The starting design was a minibinder of 85 residues, set against a putative galactitol-specific IIB component of a phosphotransferase system from the Terrabacteria group.

Target sequence: MKKCKILCVCGSGTVSSAMVAGKITEQLNERGWEVHAVETSPNGVETALSGDTYDLIACVSPVYQDFGIPKVNAVGMLTGMSENQVIEECLKILDNK

Starting binder sequence: SRRREALFRRYIRIEIRFLELFEKAVDKGASPELIEIIENLFWFFEESAVRYFGDDGDDDDLREFARILREIVRILDEIERLINR

Predicted starting complex, target first:
């Protein structure tokens, strides 16, 4: 199974980012990816990135600063209606890493 | 501060309410257009938190955030009525 690390960001760093992390992990596992997901708030993003290497940032809250890491708007994971679009964006990034 | 903590707890309750509303909207078969409206409101809610509820936000920022949260709750009340219809 291929491995990736994803930073999930919401305003609280705990509620919606945790849900998104679980949903993304579950669907990427189905596509052959082992996912290590970390959750933080916008204020914690720089600290998280200084401590490890991440393949993408899943944004449930805006991350305006460019850290040189691809960002995906992950709000669609919350509804189930746009999950495929979010997962396809993640796979595009991960397949090109 | 106690005021900042109270506002953060309110933010968390509203975040949870959004998650419950998404689940309800899907369960009730809400249109894709309505789901998108809720998603856009959620993004605005998160943008507002980044803008006004930062670590260095002053009392004016927190007051504006509180005002925005009240408006968001009012809109959520209206959306929930539409879903329950």
């Amino acid at each position: 199974m291929k491995k990736c690390k994803i930073l999930c960001v919401c305003g609280s760093g705990t509620v919606s980012s945790a849900m998104v992390a679980g949903k993304i992990t579950e669907q990427l596992n189905e596509r052959g990816w082992e996912v290590h997901a970390v959750e933080t708030s916008p204020n914690g993003v720089e600290t998280a990135l200084s401590g490890d290497t991440y393949d993408l940032i899943a944004c449930v809250s805006p991350v305006y600063q460019d850290f040189g890491i691809p960002k995906v708007n992950a709000v669609g994971m919350l509804t189930g209606m746009s999950e495929n679009q979010v997962i396809e964006e993640c796979l595009k990034i991960l397949d090109n890493k | 501060s106690r005021r900042r903590e109270a506002l953060f707890r309110r933010y968390i309750r509203i975040e949870i309410r959004f998650l419950e509303l998404f689940e309800k909207a899907v369960d009730k078969g809400a249109s894709p257009e309505l789901i998108e409206i809720i998603e856009n409101l959620f993004w605005f809610f998160e943008e507002s938190a980044v803008r006004y509820f930062g670590d260095d936000g002053d009392d004016d920022d927190l007051r504006e955030f509180a005002r925005i949260l009240r408006e968001i709750v009012r809109i959520l009340d209206e959306i929930e009525r539409l879903i329950n219809r």

All structures and binding effects described here were computed, and none was measured.

The binder rested on the target through two helices. On helix 1, Y11 and E15 hydrogen-bonded to the target's G11–S12 loop, with E15 also bonding to target S16, while L19 and F22 lay against a largely nonpolar patch of target V15, M19, L78 and T79. On helix 2, F42 and W43 covered the surface around target V60 and V75, and E39 and E46 added hydrogen bonds. Each step below made swaps in the parent sequence, the best design up to that point, and was compared with it.

## Step 1: E15S and F42I

Together, E15S and F42I were predicted to weaken binding greatly, and the parent sequence stayed. E15 had hydrogen-bonded to target S12 and S16, and F42 had packed against target V60, V75 and L78. The variant had no reliable pose, so one can only infer that the smaller side chains fell short of these partners.

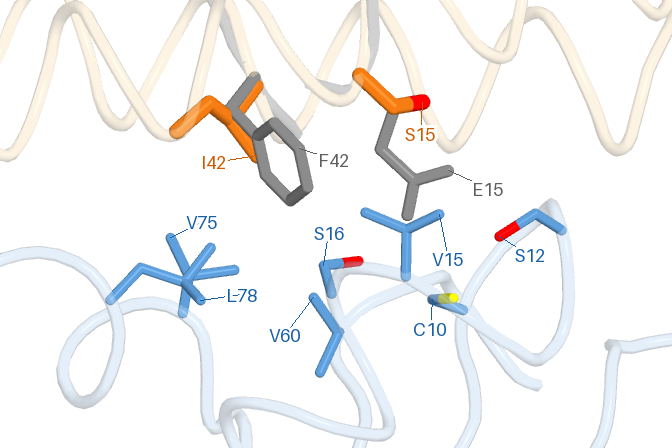
E15S and F42I laid onto the parent's pose near target S12, S16, V60 and L78, with old side chains gray, new ones orange and target residues blue. Dashes in these pictures mark polar contacts in a single prediction; some don't hold up in repeat predictions, and the text doesn't count them.

## Step 2: I35V and W43Y

The variant with I35V and W43Y, both on helix 2, ranked far lower and was dropped. I35 had touched target T79 and M81, while W43 had spread across target C59 through P62, N73 and V75. No dependable placement emerged. Tyrosine may cover too little of that broad surface, though valine also trimmed a contacting side chain.

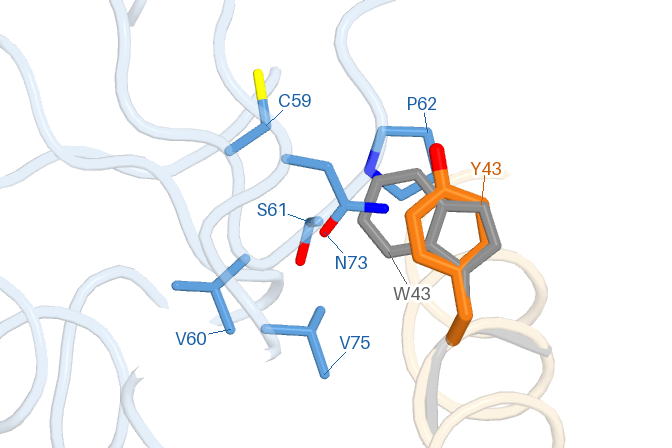
W43Y beside target V60, P62, N73 and V75.

## Step 3: E46Q and R51L

E46Q and R51L were predicted to improve binding, and both entered the parent sequence. Q46 kept the hydrogen bond to the target's G11 backbone, lost the one to target S61 and now packed on target V60 as well as S61. Binder E47 gained a bond to target Y64, while binder Y11 lost its bond to target G11.

A neutral amide may be easier to bury here than a carboxylate. Position 51 had no lasting target contact before or after, but leucine could have helped indirectly, so the credit cannot be divided.

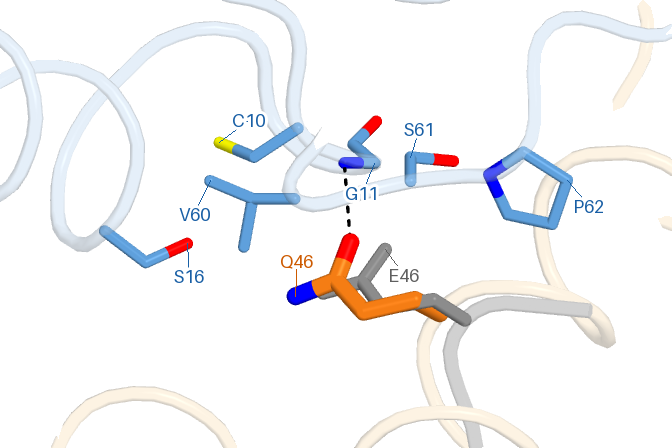
E46Q among target G11, V60 and S61.

## Step 4: I16R and V26D

Introducing I16R and V26D on helix 1 was predicted to impair binding, so neither was kept. D26 packed on target T79, which valine had only grazed, and hydrogen-bonded to the target's G80 backbone. However, R16 gave up isoleucine's contact with target V15, and binder E15 lost its bond to target S12. The losses near the middle of the helix apparently outweighed the gains elsewhere.

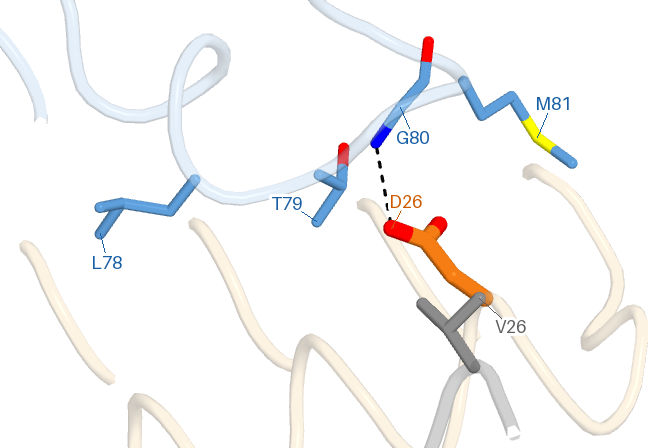
V26D next to target T79 and G80.

## Step 5: F8D and L19F

A large drop in binding was predicted for F8D with L19F, and the parent sequence was retained. Aspartate did not maintain F8's packing on target S12. F19 still met target S16 and L78 but no longer M19, and binder E15 lost its bond to the target's S16 backbone. The rigid ring may have fitted less well than leucine, although the new charge at position 8 could also be responsible.

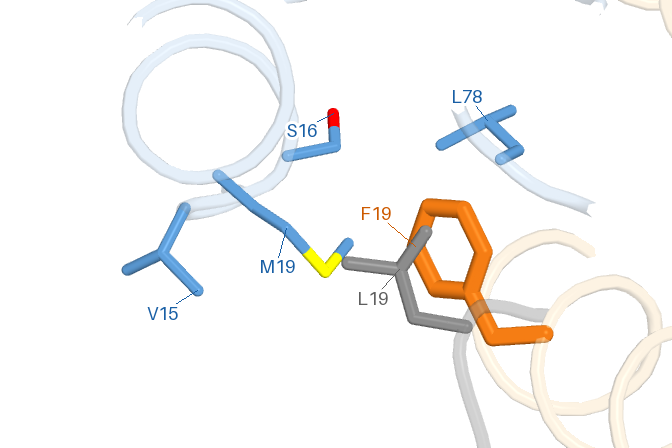
L19F facing target S16, M19 and L78.

## Step 6: I16R and D55E

Paired with D55E, I16R ranked far lower than the parent sequence and was again discarded. Arginine once more left target V15, and binder E15 again lost its bond to target S12. In the loop after helix 2, D55 had hydrogen-bonded to target N43, which the longer E55 only brushed. Keeping the charge was evidently not enough to keep that bond.

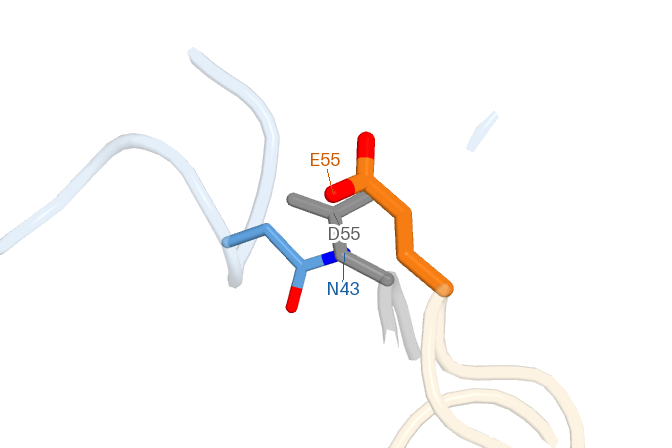
D55E alongside target N43.

## Step 7: F8W and E15T

F8W and E15T were predicted to destabilize the complex severely and were set aside. F8 had rested on target S12, beside E15's hydrogen bonds to target S12 and S16. The variant could not be placed with confidence. Threonine plausibly lacks the reach for those bonds, and the extra bulk of tryptophan may have contributed.

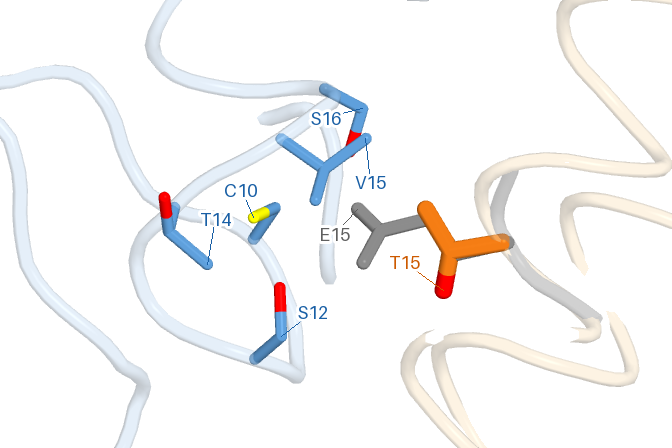
E15T laid onto the parent's pose near target S12, V15 and S16.

## Step 8: P32A and F42Y

With P32A and F42Y, the design ranked far lower, leaving the parent sequence in place. Position 32 only skimmed target M81 either way. Y42 kept phenylalanine's packing partners and added a hydrogen bond to target S16, but binder L19 lost contact with that serine and binder Q46 with target V60. The hydroxyl may have crowded its neighbors, though these small changes do not fully explain so large a drop.

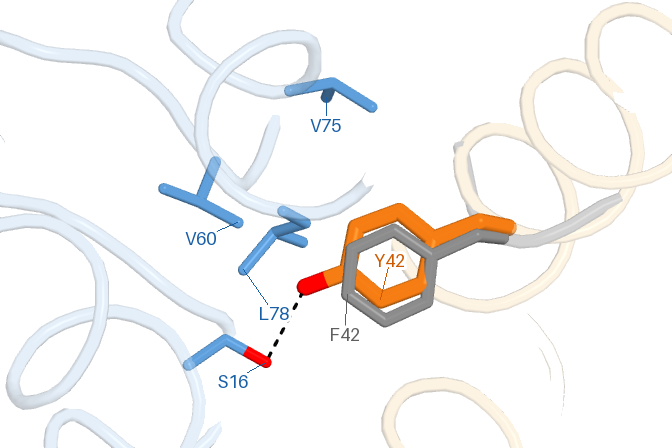
F42Y among target S16, V60, V75 and L78.

## Step 9: Y11I and G54S

Combining Y11I and G54S was predicted to weaken binding sharply, and neither went forward. Y11 had covered target G11 and S12, whereas isoleucine reached only S12. Along helix 1, F8 lost target S12, and E15 and I16 lost target V15, suggesting that the helix had shifted. Serine at position 54 lost glycine's faint contact with target N43 and may also have strained the binder's loop.

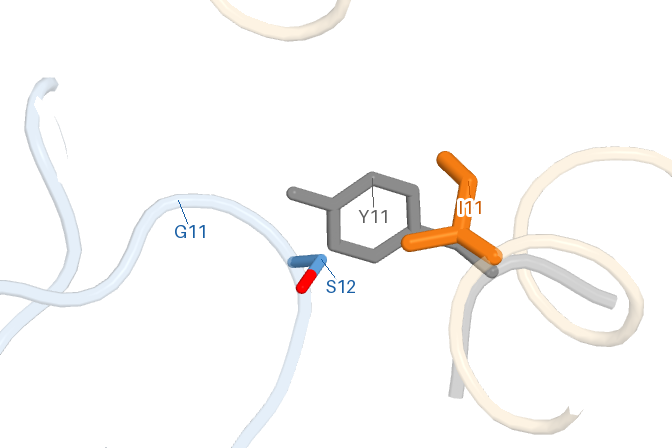
Y11I over target G11 and S12.

## Step 10: F42N and E47Q

The amide swaps F42N and E47Q ranked far lower and were rejected. F42 had occupied the nonpolar patch at target V60, V75 and L78, and E47 had packed on target P62 and bonded to target Y64. With no trustworthy pose, the cause is uncertain, but small, polar asparagine seems a poor match for that patch.

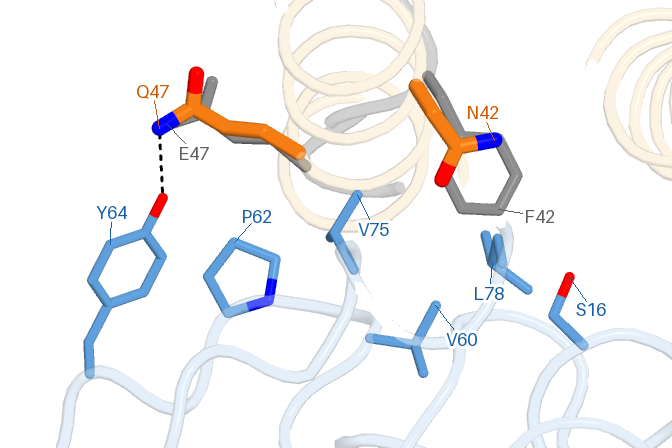
F42N and E47Q with target V60, P62, Y64, V75 and L78.

## Step 11: F42H and Q46N

Binding was predicted to be greatly impaired by F42H and Q46N, so the parent sequence stood. These positions, a helical turn apart, had both packed on target V60, and the variant found no convincing orientation. Histidine is more polar than phenylalanine, and asparagine may be too short for Q46's bond to the target's G11 backbone.

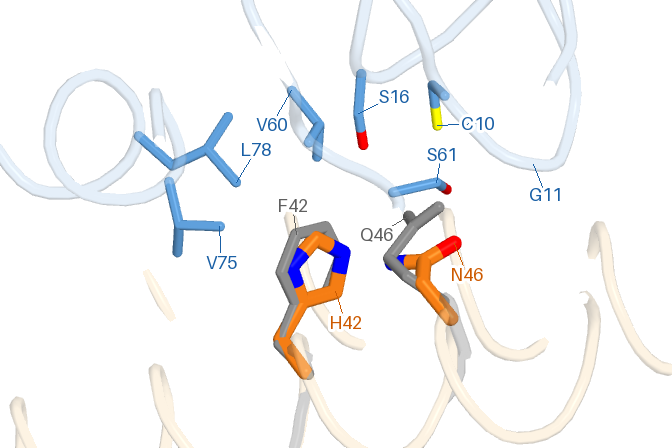
Q46N and F42H near target G11, V60, S61 and V75.

## Step 12: E15Q and F22Y

E15Q and F22Y together ranked far lower and were not adopted. Y22 kept target T79 and added L78. Q15 touched target T14 and S16 but made none of glutamate's hydrogen bonds, and binder Q46 lost its bond to target G11. Since glutamine matches glutamate in length, this suggests that the charged carboxylate mattered, accepting bonds from serine hydroxyls and a backbone NH.

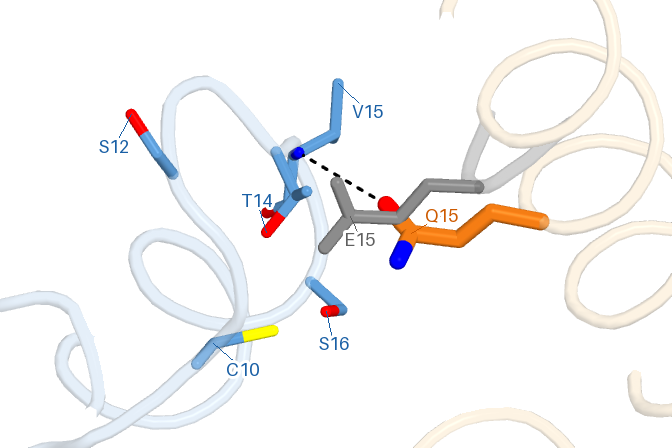
E15Q beside target S12, T14 and S16.

## Step 13: L19D and I35Y

The pair L19D and I35Y was predicted to destabilize the complex markedly and was abandoned. L19 had lain against target S16, M19 and L78, and I35 against target T79 and M81. No reliable arrangement was found. Burying aspartate against methionine and leucine would be costly, and tyrosine may have been too bulky at position 35.

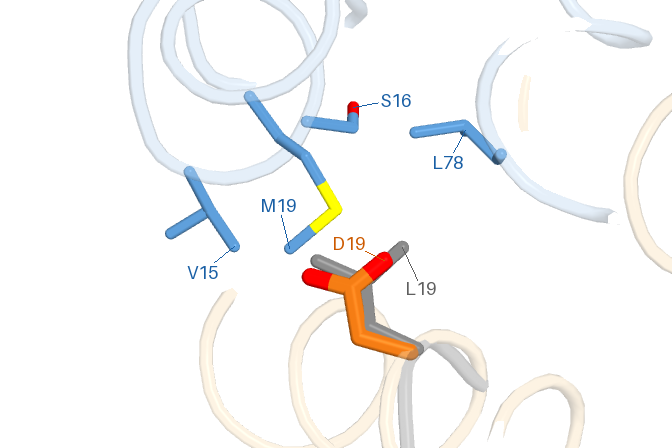
L19D laid onto the parent's pose near target S16, M19 and L78.

## Step 14: E15F and E47L

For E15F with E47L, the prediction was much weaker binding, and the parent sequence carried on. The glutamates had hydrogen-bonded to the target, E15 to S12 and S16 and E47 to Y64. The variant's position was uncertain, but neither new side chain can form such bonds, so these polar target groups may have been left without partners.

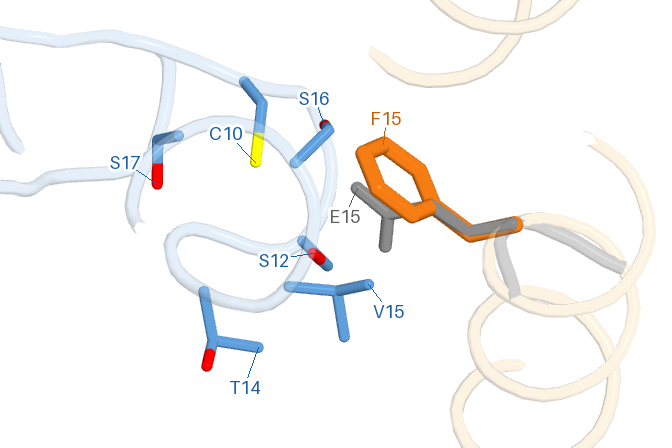
E15F laid onto the parent's pose near target S12, V15 and S16.

## Step 15: E39M and A49V

E39M and A49V on helix 2 were predicted to strengthen binding, and both joined the parent sequence. M39 gave up glutamate's hydrogen bond to target T79 but still packed on it and on target V75. V49 kept alanine's contact with target G11 and also reached target P42. Backbone hydrogen bonds appeared from binder Q46 to target S61 and from binder F53 to target N43. Better nonpolar packing may have seated the helix more closely, though neither swap was tested alone.

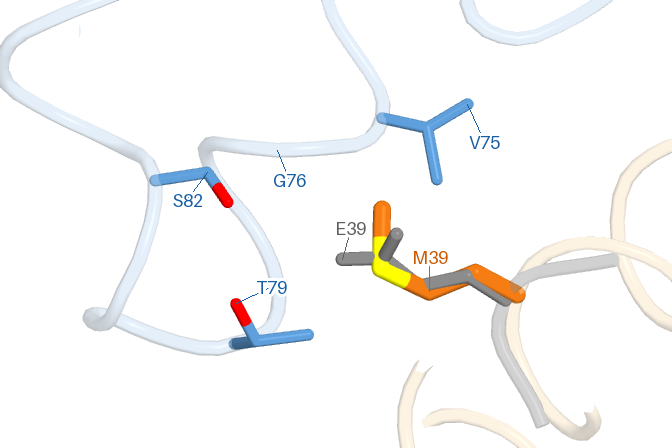
E39M against target V75 and T79.

## Step 16: F8L and L19I

F8L and L19I left predicted binding about the same, and the parent sequence was kept. Leucine packed on target S12 as F8 had, and binder I12 gained contact there. I19 held target M19 and L78 while losing target V15 and S16. Both positions seemed to tolerate these aliphatic side chains, although opposing effects could have canceled.

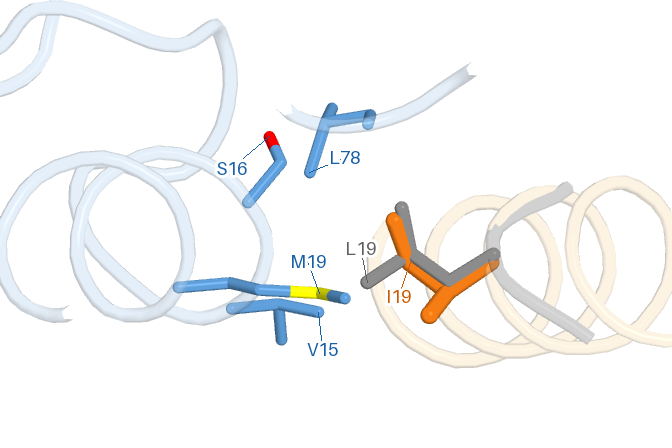
L19I facing target V15, S16, M19 and L78.

## The resulting design

The best design overall carried E39M, E46Q, A49V and R51L. It ranked far higher than the starting design, and its interface was predicted with confidence.

Final binder sequence: SRRREALFRRYIRIEIRFLELFEKAVDKGASPELIEIIMNLFWFFQESVVLYFGDDGDDDDLREFARILREIVRILDEIERLINR

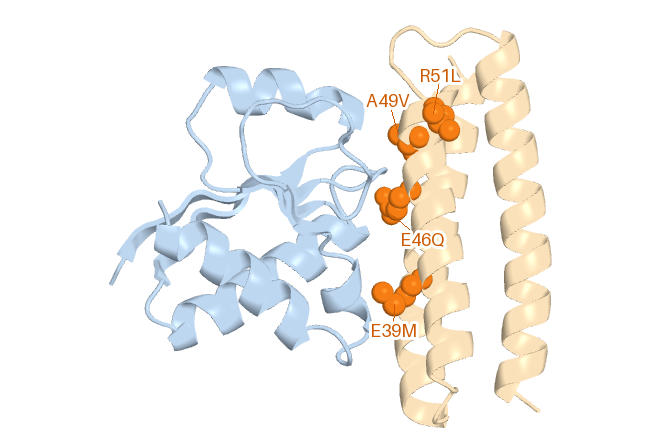
The whole final complex, with the target pale blue, the binder pale orange and side chains that differ from the start as orange spheres.

## What this target wants

Because swaps came in pairs, preferences at single positions remain inferences. On helix 1, the predictions favored glutamate at position 15, hydrogen-bonded to target S12 and S16. Every variant with a shorter, neutral or aromatic replacement ranked far lower. Around it, they favored Y11 over the target's G11–S12 loop, I16 against target V15, phenylalanine or leucine at position 8, and leucine or isoleucine at position 19 against target M19 and L78.

On helix 2, they favored F42 on target V60, V75 and L78, with the broad ring of W43 beside it. Glutamine suited position 46 near the target's G11 backbone, and nonpolar M39 and V49 extended the packing on either side. The best design also retained E47 for target Y64 and D55 for target N43.

The predictions argued against charges at binder positions 8, 16 and 19, against smaller or more polar residues at 42, and against shrinking 43 or 46. Extra hydrogen bonds did not rescue variants that lost contacts around target S12, V15 and S16. The favored design preserved that polar anchor and the aromatic core while adding nonpolar contact along helix 2.